# Minibinder design against a Nudix hydrolase domain-containing protein

The target was a Nudix hydrolase domain-containing protein from the Terrabacteria group, or possibly one domain of it.

Target sequence: MEKRDLYDENKILTGETIFKGEPIPQGKYYITVVAFVRNSKGEFLLEQLPKAKNNFWSFPGGHPKSGESSLDGIVIELDEELGIKVTGEKLKLFETIKTEDDFVDLYYTTLDMNIADVVIQKEEVESAKWASIEEIEKMIKEGIFLPPHIDFYKLYLDYMRNNK

Starting binder sequence: MLSSDEQARLLKRLAREILIESGKRTKLRQFEDYVGIAERVPAFREGVERVFEAAEASANDGGPDAPLPFSERLRRAVARFLDRLLTR

Predicted starting complex, target first:
Amino acid sequence: MEKRDLYDENKILTGETIFKGEPIPQGKYYITVVAFVRNSKGEFLLEQLPKAKNNFWSFPGGHPKSGESSLDGIVIELDEELGIKVTGEKLKLFETIKTEDDFVDLYYTTLDMNIADVVIQKEEVESAKWASIEEIEKMIKEGIFLPPHIDFYKLYLDYMRNNK
Amino acid sequence: MLSSDEQARLLKRLAREILIESGKRTKLRQFEDYVGIAERVPAFREGVERVFEAAEASANDGGPDAPLPFSERLRRAVARFLDRLLTR
């Protein structure tokens, strides 16, 4: 079972842990990480979740395990889910969102890579692709994009517009 | 038998109740935004239908929900739908 570290409302480790699926104690939070990986054509790397889950398209991400930092977690998730080796120094944290259950850390990086060289982990990812903004907007309108990641995408676009 | 529109309305009502009762305000907003986009989308309609089918079938599948009344089996099916919809 996947074990996660708990943080307090100020994003400081409490020393407590929780297993995936257990109720989150009041005032405690786990970490979620998401990466906006773009190529030189401006396309985003997307992954499609398995049919057994929801089959939605989403950005790469996951939950750091106990003992992993937020940055460790996103580096590990990119490697495990997609076979992508990105060093932590290339991933830029640009936003943190606090929800009722978690802190969501949003990262971006650039990477030119042929989609054929991605190595999907079949248990977590059904497929992967490079997608244009137009394709992402179409997926959203068709109702096949993971709803929380629509929020994160809007924050990414706002950030890039305001921080070129 | 409920029509597709009636199923969707009941599912949305139950989903909202579940999210409000659990204090998940972020997920409630994400759900509301999603249904605003997806109301006429076939994938959403198919998902609603599957929730009702699962609730009906659970009476006879030997699982933990089987002894529950239909209203509770449906509520649990809607909770599972929300989890699939709103989490990775």

All structures and binding effects described here were computed, and none was measured.

Variant 1. The replacement K27I, in helix 2 of the starting binder, was expected to reduce affinity sharply. K27 had formed a salt bridge with D101 in a target loop, whereas isoleucine only grazed the neighboring E100. A short hydrocarbon side chain cannot pair with a carboxylate, which probably explains the loss, and new packing between binder Q30 and target D151 did not compensate. The starting design remained the template, the best design so far and the basis for the next variant.

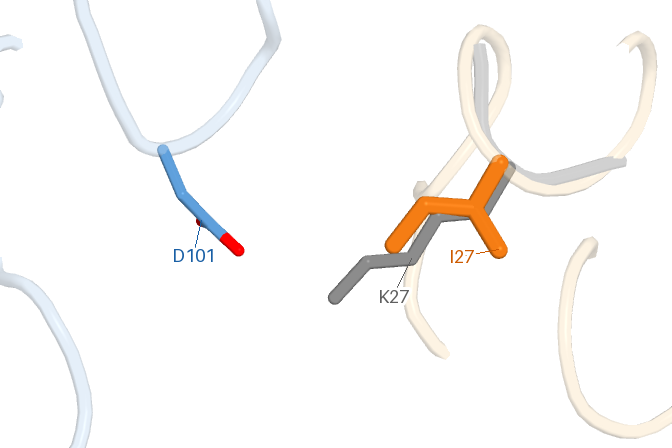
K27I near target D101, with the old side chain in gray, the new one in orange and target residues in blue. In every panel, a dashed line is a polar contact in that particular model; only those that persist from model to model count as bonds in the text.

Variant 2. With Q30W in helix 2 and R84A in helix 4, the binder was predicted to bind more tightly. Tryptophan kept the glutamine's packing against target P148 and hydrogen bond to D151, and its broad ring also lay against D151 and F152. R84 had made a backbone hydrogen bond to target N54, while alanine only skimmed that loop. Binder D33 no longer sat near the like-charged D151, and binder L86 lost its packing against P147. Either replacement could have produced the gain, and both entered the template.

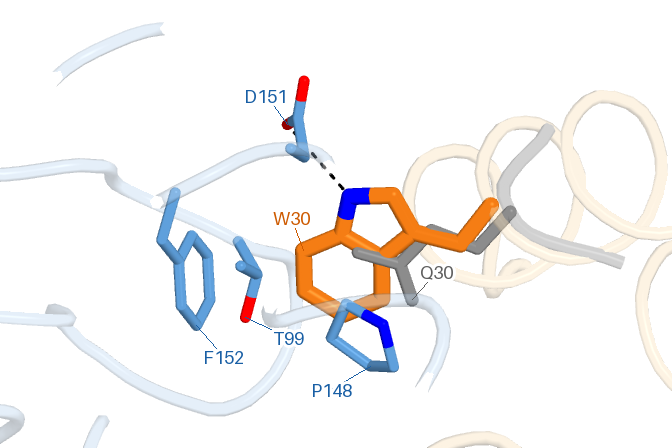
Q30W with target T99, P148, D151 and F152.

Variant 3. Y34I, in helix 2, was predicted to bind far more weakly than the template. The tyrosine had hydrogen-bonded to the backbone of target G143 and rested against G143 and P147. Isoleucine, shorter and without a hydroxyl, kept only the P147 contact. Other contacts shifted too: binder I37 moved from target I140 to G143, and binder L85 left P147. The tyrosine's reach and hydrogen bond may therefore have helped seat the whole binder, and Y34 was retained.

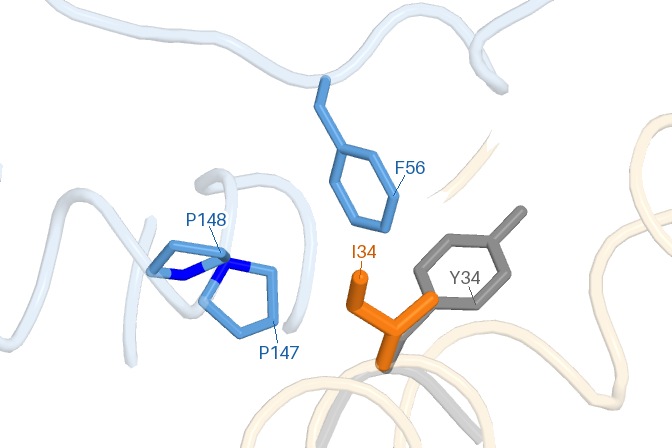
Y34I with target F56, P147 and P148, the old binder laid onto the new pose.

Variant 4. V41T, in the loop after helix 2, was expected to enhance affinity. In the template, valine had only brushed target K141, E142 and G143. Threonine settled against E142, and binder A84 gained packing against target K53. Threonine is about the size of valine but carries a hydroxyl, which plausibly suited this charged edge of the site, although no new hydrogen bond appeared. The template now carried Q30W, V41T and R84A.

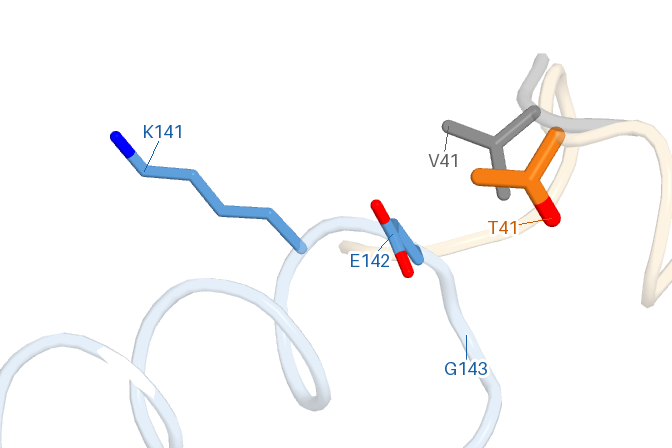
V41T beside target K141, E142 and G143.

Variant 5. Predicted affinity was essentially unchanged by L85V in helix 4. Valine lay against target F56 and P147 just as leucine had, so a smaller aliphatic group apparently sufficed for this nonpolar patch. Several contacts appeared elsewhere, including a salt bridge from binder D83 to target K53, but brought no net benefit. The template kept L85.

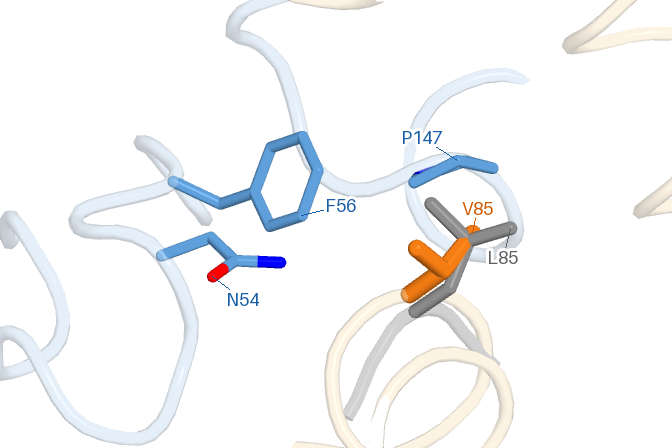
L85V with target N54, F56 and P147.

Variant 6. L86R, also in helix 4, was expected to reduce affinity. Leucine had made only glancing contact with target P147 and P148, but arginine placed a positive charge near target K53. Binder T87 lost its hydrogen bond to K53, binder K27 lost its salt bridge to D101, and binder D33 again approached the acidic D151. Repulsion from K53 may have disturbed the pose enough to cause these changes. The replacement was dropped.

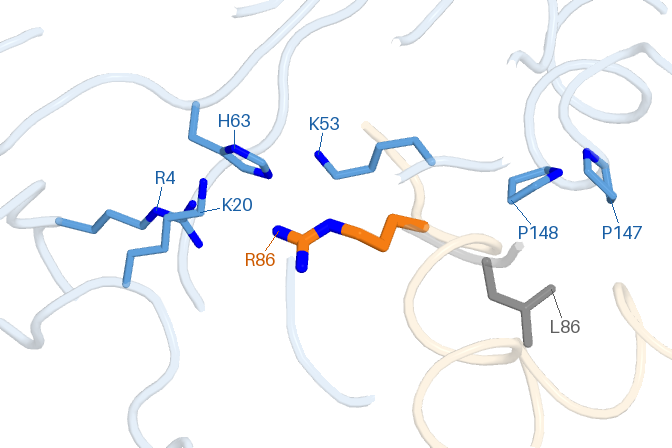
L86R with surrounding target residues, including K53, H63, P147 and P148.

Variant 7. R88A, at the binder's C-terminus, was predicted to bind about as tightly as the template. Arginine had formed salt bridges with target E47 and E81, hydrogen-bonded to the G61 backbone, and nestled against G61 and L146. Alanine instead touched F152 and made a backbone hydrogen bond to H149, while binder T87 let go of target K53. The contacts did not readily explain so small an effect, though a mobile terminus may have found a comparable position. R88 stayed.

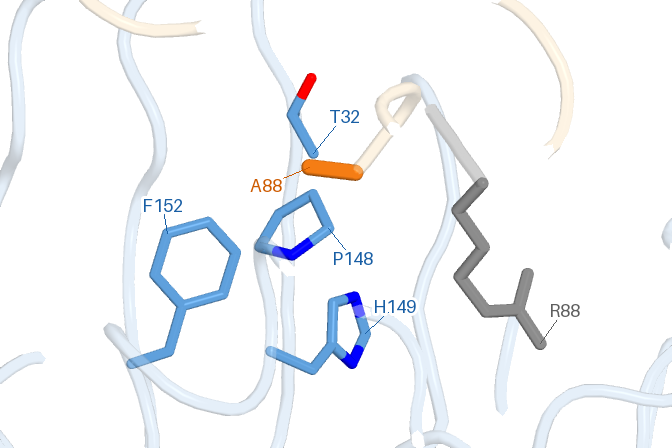
R88A with target T32, P148, H149 and F152, the old binder laid onto the new pose.

Variant 8. The helix 3 replacement R50A left expected affinity about where it was. Arginine had hydrogen-bonded to target N54, and alanine made no lasting contact with the target. That bond apparently contributed little, as is common when water can satisfy both polar partners. The template was unchanged.

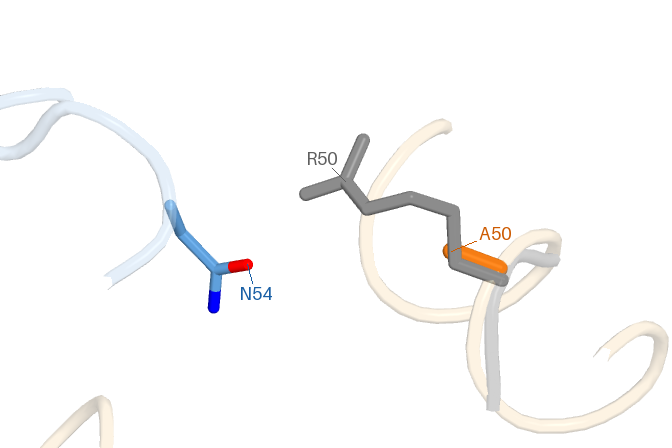
R50A near target N54.

Variant 9. Together, K24R in the loop before helix 2 and V35Y within that helix had no clear effect on predicted binding. Arginine preserved the lysine's packing and salt bridge with target D101, as might be expected of another long, basic side chain. Neither valine nor tyrosine at binder position 35 engaged the target consistently, and the bond from binder R50 to target N54 disappeared. Neither replacement was kept.

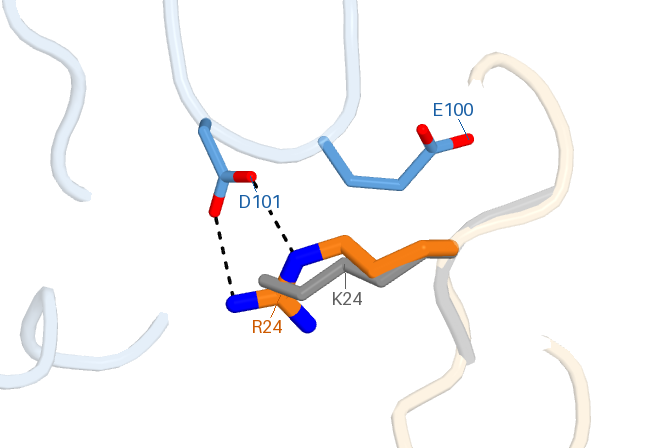
K24R beside target E100 and D101.

Variant 10. A large drop in affinity was predicted for T26V in helix 2. Threonine had rested against target T99 and held E100 through both a backbone and a side-chain hydrogen bond. The valine variant could not be placed on the target with confidence, so its contacts were unknown. Because valine has nearly the same shape, the missing hydroxyl was the likeliest cause. The template kept T26.

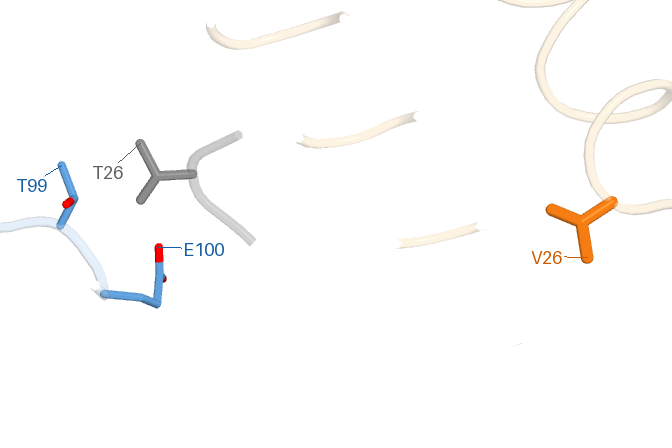
T26V with target T99 and E100, the variant laid onto the earlier design's pose.

Variant 11. The binder carrying the loop replacements K24Q and P67G was predicted to bind much like the template. Glutamine exchanged the lysine's salt bridge and packing for a hydrogen bond to the same target residue, D101. Binder position 67 made no persistent target contact as proline or glycine, and binder R50 lost its bond to N54. A neutral polar group thus seemed adequate at position 24, although this variant did not test it alone. The pair was not adopted.

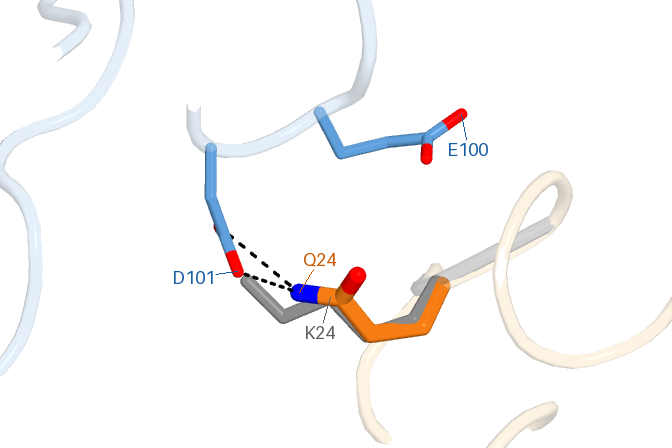
K24Q beside target E100 and D101.

Variant 12. W30Q, which restored the original helix 2 residue, was not expected to alter affinity appreciably. Glutamine kept the P148 packing and D151 hydrogen bond but gave up the ring's packing against target D151 and F152. Among other shifts, binder D33 returned to the vicinity of D151 and binder D83 paired with target K53. Tryptophan was therefore dispensable in this background. That hinted at a role for R84A in the gain of variant 2, but R84A was never tested alone. W30 remained in the template.

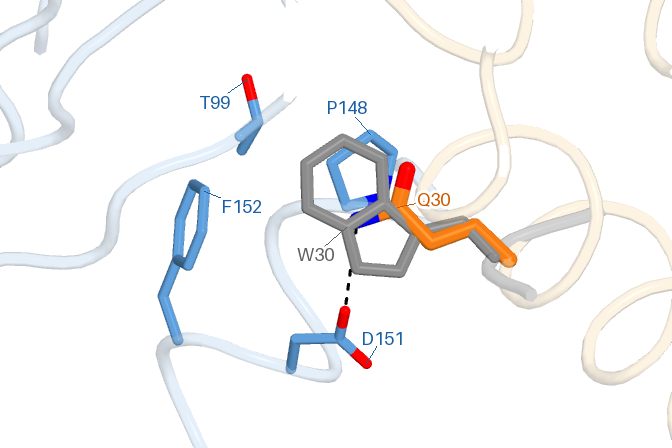
W30Q with target T99, P148, D151 and F152.

Variant 13. D83E in helix 4 made no real difference to predicted affinity. Aspartate and glutamate both made only marginal contact with target K53, so the extra methylene did not turn the nearby opposite charges into a stable salt bridge. D83 was retained.

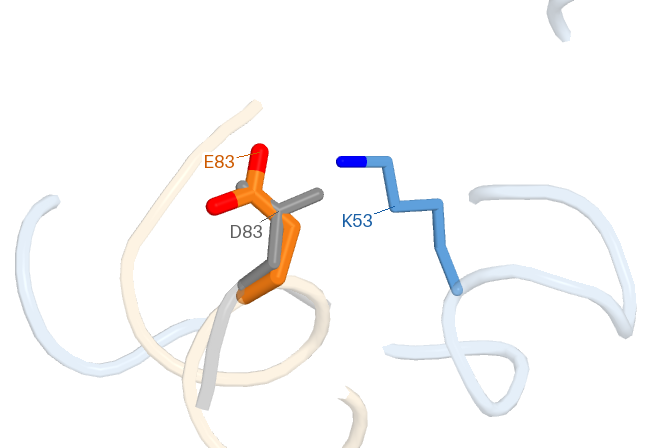
D83E near target K53.

Variant 14. With K27R in helix 2, expected affinity held steady. Arginine maintained the salt bridge to target D101, and only the bond from binder R50 to target N54 was lost. Set beside the large predicted loss with isoleucine, this suggested that position 27 needed a long, positively charged side chain, with either basic residue serving. The template kept the lysine.

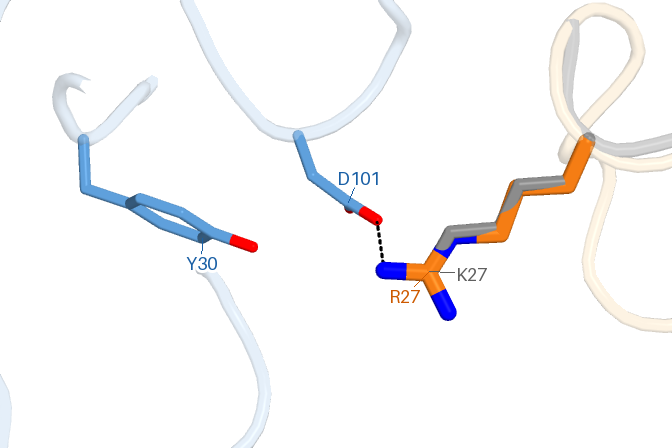
K27R with target Y30 and D101.

Variant 15. R50S, in helix 3, was predicted to bind neither more tightly nor more weakly. Serine can form hydrogen bonds but is much shorter than arginine, and it did not take over the bond to target N54. As with alanine, losing that contact appeared to cost little. The replacement was not carried forward.

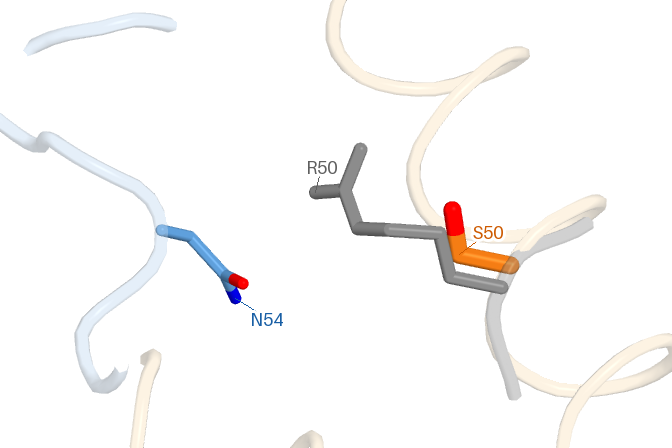
R50S near target N54.

Variant 16. A84V in helix 4, combined with T87S in the terminal loop, gave about the same expected affinity as the template. Valine extended the alanine's packing from target K53 to N54 and F56. Serine lost the threonine's hydrogen bond to K53 and only grazed target L146 and P148, and the bond from binder R50 to N54 also lapsed. The effects may have canceled, or each may have been small. Neither replacement was adopted.

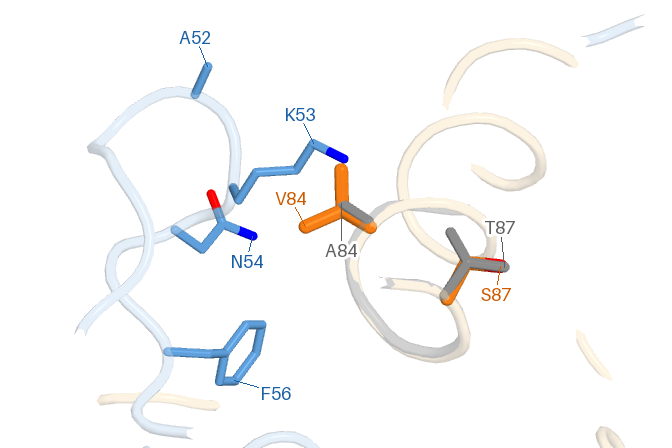
A84V and T87S with target A52, K53, N54 and F56.

Variant 17. For L85I in helix 4, predicted binding was comparable to the template's. Isoleucine covered target F56 and P147, as leucine and valine had, and binder W30 picked up a contact with target T99. The patch seemed indifferent to the exact size and branching of these aliphatic side chains. L85 stayed.

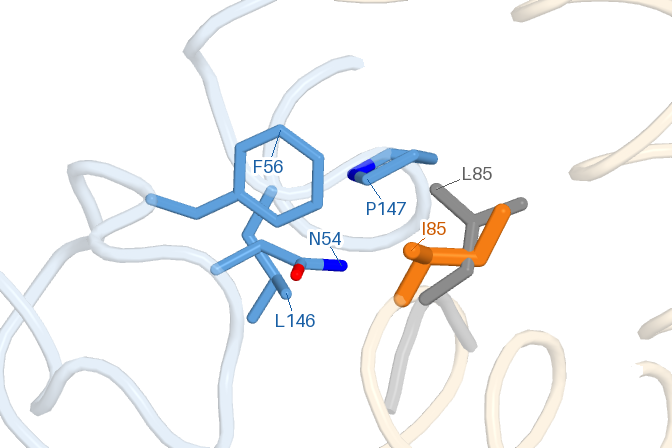
L85I with target N54, F56, L146 and P147.

Variant 18. K24Y, in the loop before helix 2, was expected to leave affinity largely unaffected. Tyrosine traded the salt bridge with target D101 for a hydrogen bond and lay against both E100 and D101. Binder D83 paired with target K53, while binder R50 released N54. This single replacement supported the inference that position 24 needed no positive charge, at least while a polar contact with D101 persisted. The template was not changed.

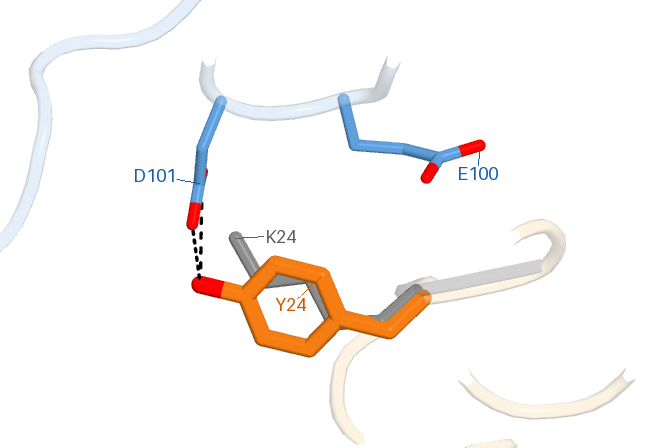
K24Y beside target E100 and D101.

The best design overall was variant 4, carrying Q30W, V41T and R84A. It was predicted to bind far more tightly than the starting design, and its interface was modeled with confidence.

Final binder sequence: MLSSDEQARLLKRLAREILIESGKRTKLRWFEDYVGIAERTPAFREGVERVFEAAEASANDGGPDAPLPFSERLRRAVARFLDALLTR

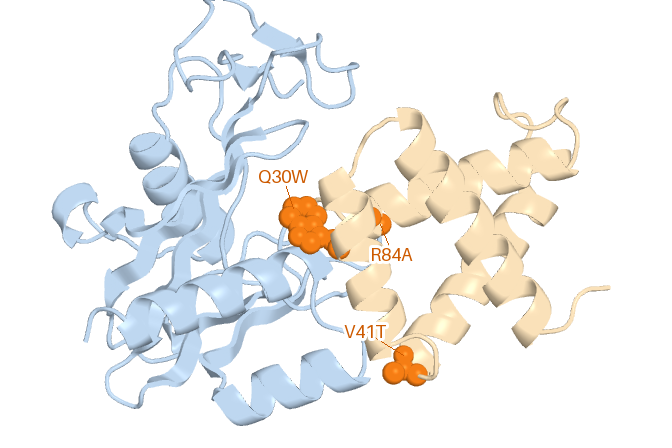
The whole final complex, with the target in pale blue, the binder in pale orange and side chains that differ from the start as orange spheres.

The predictions favored a binder anchored through helix 2, with threonine at position 26 to hydrogen-bond to target E100, lysine or arginine at 27 to pair with D101, and tyrosine at 34 to reach the G143 backbone and cover P147. They also favored threonine over valine at 41, beside target E142. Binder position 30 accepted tryptophan or glutamine, each touching P148 and bonding to D151. Position 85 accepted leucine, isoleucine or valine against F56 and P147, and small nonpolar residues fitted at 84 beside K53. Binder R29, paired with D151, and I37, against I140, were never varied.

Binder positions 24, 50 and 88 tolerated the replacements tried, even where these removed salt bridges or hydrogen bonds, so a contact in the model did not by itself mark a requirement. The changes to avoid, according to the predictions, were purely aliphatic replacements for the polar anchors at 26, 27 and 34, and a positive charge at 86 near target K53.